Swapping residues in a minibinder against DsbC

Target, disulphide bond corrector protein DsbC from Chitinophaga (possibly one domain of it): MKKISFTLMLLLTGLFTAFGHTATPAPQPIQWRYSAQKTGNGEAILRITATLADGWHLFALNNPANSPVRMAFTFLPDPDYRMEGNVSQPEPITRFEKLFGADISYFENEVVFQQKVRLTGKTATVKGNIEFTVCGPRQCLPPETIAFSIFIK

Starting binder, 89 residues: MTSLERFLDVVEEGILDFLKSEEKAREIFERFKEHEDAFVEENPYFKEIFENMNDDEMFDFLLEVMIEEAKDEEGRQSIIAFYLWLAMQ

The site includes a hydrophobic patch around target F59, P68, L99 and F100, a loop containing R138 and C140, and a helical stretch near the N-terminus. The binder's fifth helix lies across the patch and loop. Every structure and outcome here comes from computer prediction, and nothing has been measured. Swaps are always in the binder, and each design is made from and compared with the current lead, initially the starting binder.

1. What happens with Y83→E, L84→Q and M88→Q in helix 5? Prediction: computed binding goes down sharply, and no reliable pose emerges. Y83 covered target P68, L99 and F100, L84 met target F59, P68, F100 and C140, and M88 reached target H57, F59, Y106 and C135. Polar replacements probably suit this greasy surface poorly.

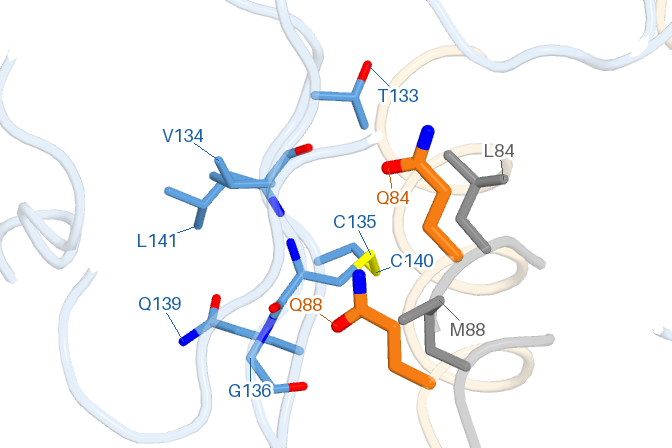
L84→Q and M88→Q overlaid on the earlier pose near target C135 and C140, with old side chains gray, new ones orange and target residues blue. These views use one predicted model apiece and draw its polar contacts as dashes; the text follows the consensus of the predictions, so the two can differ.

2. How do F61→R and E68→T in helix 4 fare with Y83→L? Prediction: the design is inferior by the score, and the pose moves. R61 only grazes the target, and T68 loses target T13. L83 keeps target F100 but gives up P68, L99 and a hydrogen bond to the L99 backbone, suggesting that leucine lacks tyrosine's reach.

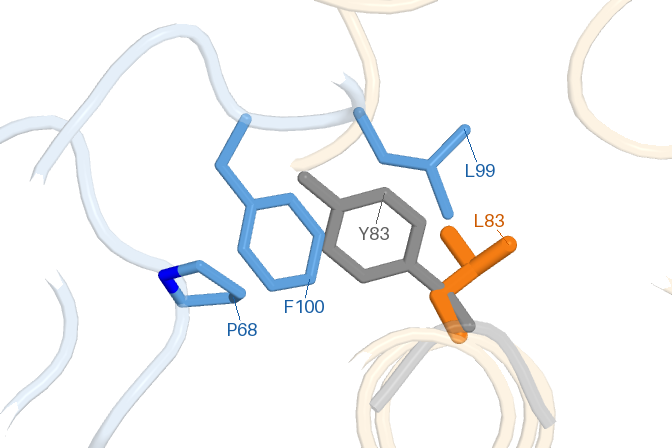
Y83→L beside target P68, L99 and F100.

3. What about F18→P in a loop, with L84→F? Prediction: the pair is predicted to be strongly deleterious, leaving the binder's placement uncertain. Both original residues rested on target P68. Proline may distort the loop, or phenylalanine may crowd the patch.

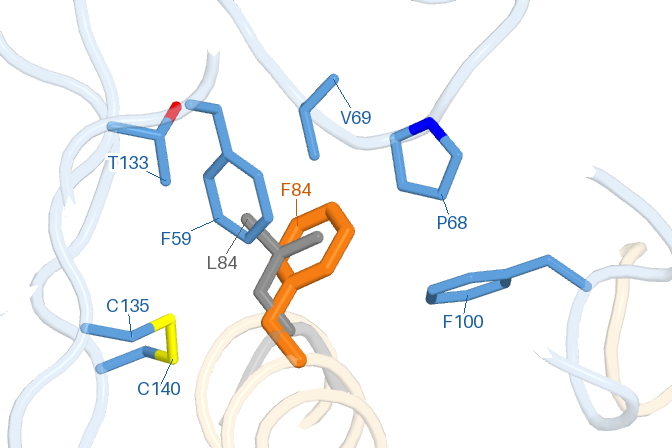
L84→F among target F59, P68, F100 and C140.

4. What follows from R31→H in helix 2, E57→L in helix 4 and Q89→M at the C-terminus? Prediction: predicted affinity falls steeply, with no dependable pose. R31 formed a salt bridge with target E97 and lay against target L99, while the other two had little or no contact. Replacing arginine with shorter, mostly uncharged histidine is a plausible cause.

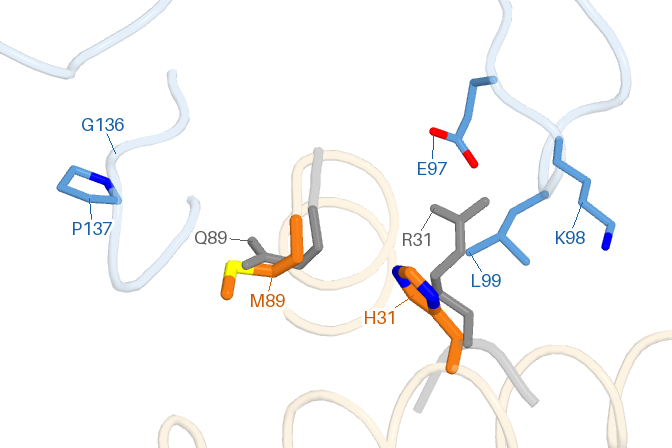
R31→H and Q89→M with target E97, L99 and P137.

5. What do S3→V and V11→A do in helix 1? Prediction: computed binding goes up, and this becomes the current lead. Neither position holds a lasting target contact before or after, so contacts do not explain the gain.

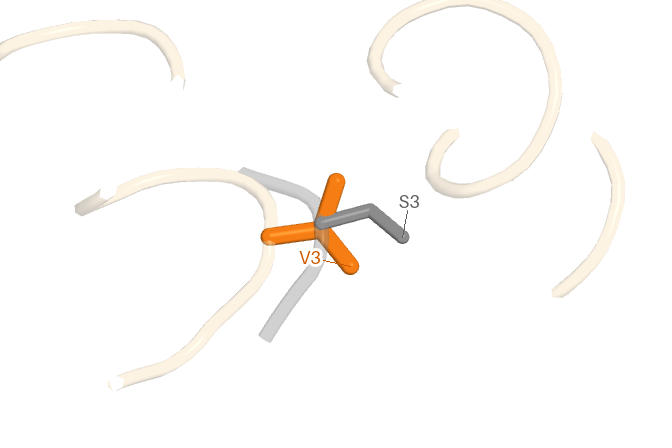
S3→V, with no target residue near enough to draw.

6. How does I49→T in helix 3 fare with Q89→E? Prediction: the design is far inferior by the score and cannot be placed reliably. I49 had no stable contact, and Q89 only brushed target R95 and P137. The contacts leave this unexplained, though threonine could weaken the binder's own packing.

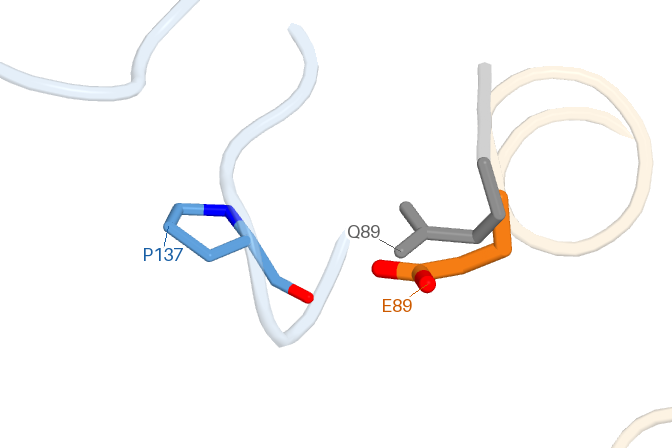
Q89→E near target P137.

7. What comes of E27→L in helix 2, F59→Y in helix 4 and A81→L in helix 5? Prediction: the set is predicted to be beneficial and becomes the current lead. A81 met only target C140, whereas L81 also reaches L141 and P142. L27 settles against target K98, binder Y59 makes no lasting contact, and binder M88 gains target I104. Broader nonpolar contact is a likely reason, though no swap is isolated.

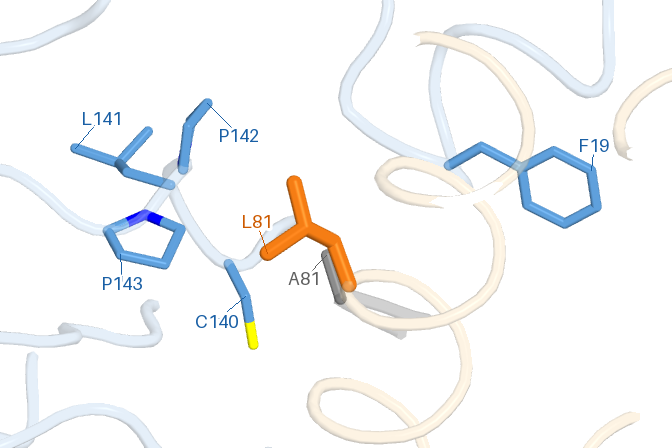
A81→L beside target C140, L141 and P142.

8. What happens with F18→Y, E42→Q in helix 2 and M88→L? Prediction: computed binding goes down a long way, and the binder repositions. Y18 adds a hydrogen bond to the backbone of target N66, but neutral Q42 forfeits the salt bridge to target R138. L88 loses target H57 and I104, perhaps because it is shorter than methionine.

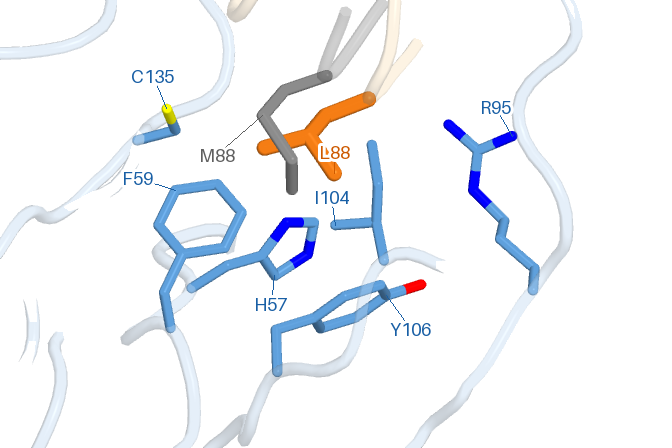
M88→L among target H57, F59, I104 and Y106.

9. What about F39→L in helix 2, F46→P in helix 3 and I80→Q in helix 5? Prediction: predicted affinity falls sharply, and no trustworthy pose remains. F39 lay on target L15 and A18, F46 on target L11 and G14, and I80 on target P68. Each swap trims nonpolar surface, and proline may also break its helix.

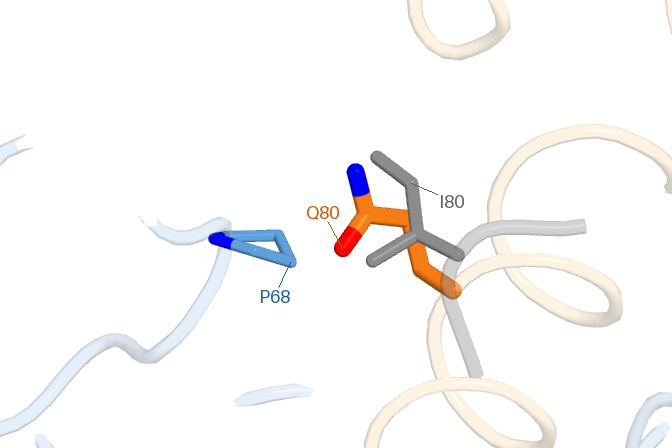
I80→Q overlaid on the earlier pose beside target P68.

10. How do V10→T in helix 1, I28→L in helix 2 and A87→V in helix 5 fare? Prediction: predicted affinity rises, making this the current lead. In an altered pose, L28 rests on target L99, which I28 only skimmed, and L27 joins it. V87 trades target E97 for L99 while keeping F100 and a backbone hydrogen bond to R95. T10 makes no stable contact. Enclosing target L99 may outweigh the loss of binder K24's hydrogen bond to its backbone.

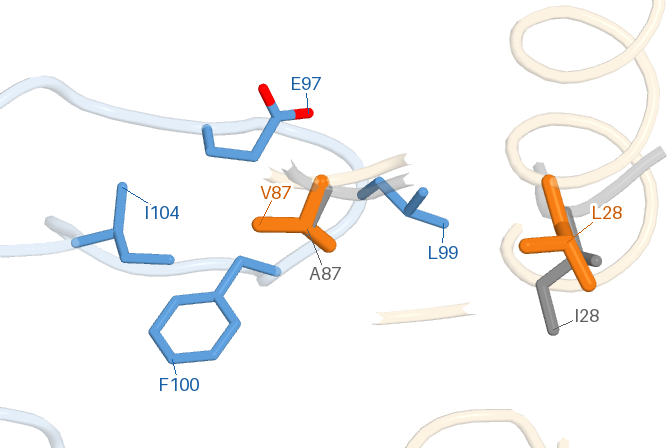
A87→V and I28→L around target L99 and F100.

11. What do G14→Q in a loop and K24→L in helix 2 do? Prediction: they are predicted to be highly deleterious. Q14 gains target P68, F100 and a hydrogen bond to the N66 backbone, while L24, like K24, only grazes the target. The pose changes and binder F18 loses target P68, so the new side chain at 14 may displace useful packing.

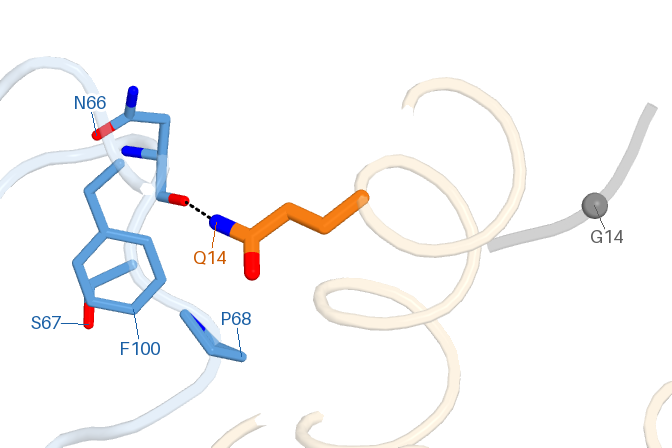
G14→Q near target N66, P68 and F100, with the old binder overlaid on the new pose.

12. What follows from A38→V in helix 2 and F82→S in helix 5? Prediction: the pair is predicted to be roughly neutral and is not kept. V38 brushes target R138, and S82 retains target F16 but loses F19. Contacts elsewhere are both gained and lost, and may cancel out.

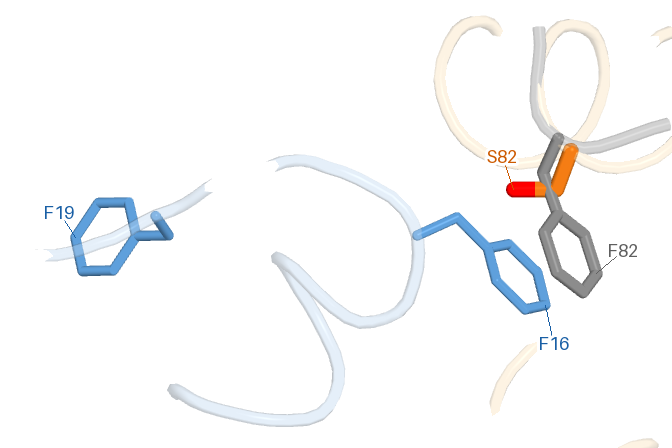
F82→S beside target F16 and F19.

13. How about F46→W, E68→N and M88→F? Prediction: computed binding goes down. W46 moves from target L15 to A18 and F19, N68 moves from target L10 to L12, and each adds a hydrogen bond to the target backbone. F88 keeps methionine's partners. The binder shifts and L27 loses target L99, so the new bonds may not repay the disturbed packing.

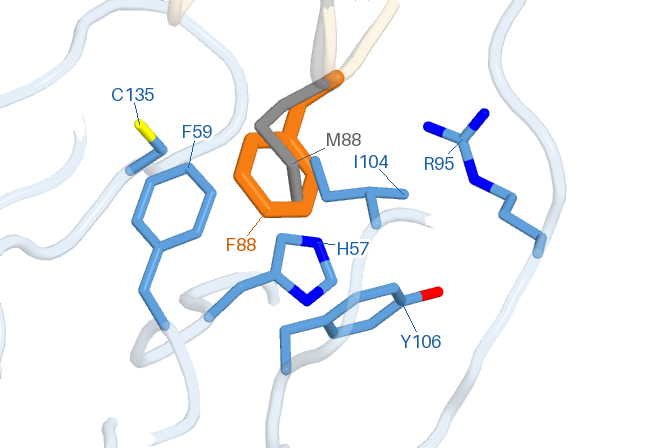
M88→F among target H57, F59, Y106 and C135.

14. What comes of E64→Y in helix 4, with L84→M and L86→M in helix 5? Prediction: predicted affinity falls greatly. M84 adds target V69 and C140 to F59 and P68, while Y64 and M86 make no lasting contact. Binder F18 loses target P68 and M88 loses target I104, hinting that the added reach unsettles the surrounding fit.

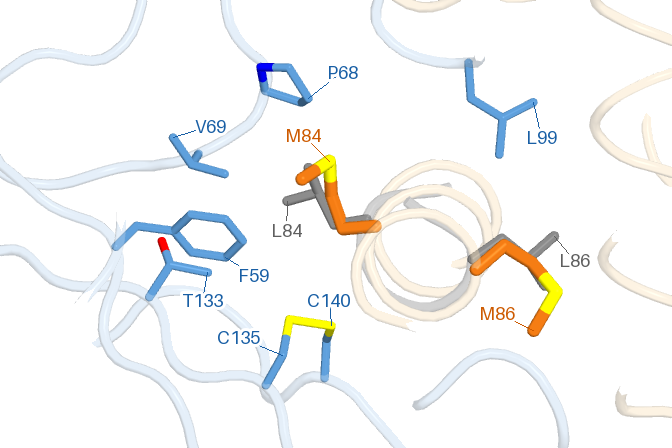
L84→M and L86→M with target F59, P68, V69 and L99.

15. What happens with F18→V, E69→G in helix 4 and F82→S? Prediction: the design is inferior by the score, and its pose changes. V18 leaves target P68, G69 loses target F16 and a hydrogen bond to the G14 backbone, and S82 loses steady contact. Since F82→S was tolerated in design 12, the other swaps are likelier causes.

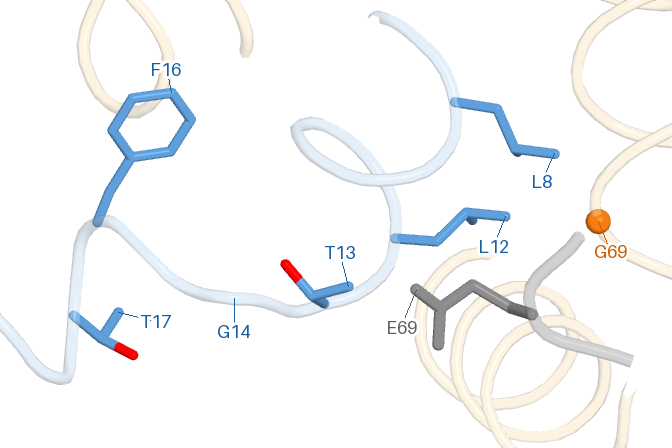
E69→G near target L12, G14 and F16.

The best overall is design 10, which carries the swaps of designs 5, 7 and 10. It has a confidently modelled interface and is predicted to bind far better than the start.

Final binder: MTVLERFLDTAEEGILDFLKSEEKARLLFERFKEHEDAFVEENPYFKEIFENMNDDEMYDFLLEVMIEEAKDEEGRQSIILFYLWLVMQ

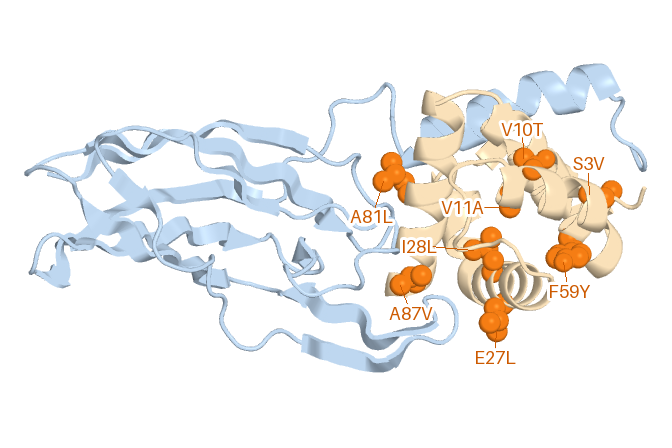
The final complex, with the target pale blue, the binder pale orange and side chains changed from the start as orange spheres.

The predictions favor a hydrophobic face on binder helix 5: I80, Y83 and L84 over target P68, medium-sized L81 against target C140 to P142, W85 along the target's R138 loop, and long, flexible M88 beside target H57, F59 and Y106. They also favor aliphatic binder residues at 27, 28 and 87 around target L99, and phenylalanine at binder 18 on target P68. At the edges, binder R31 and E42 supply opposite charges to target E97 and R138. Contacts with the target's N-terminal stretch vary between models and are a less certain guide.

Because swaps came in groups, each preference is an inference. The predictions argue against polar residues on the hydrophobic face, replacing binder L84 or M88 even with other nonpolar residues, removing the salt bridges, introducing proline at binder 18 or 46, and adding contacts at the expense of existing packing.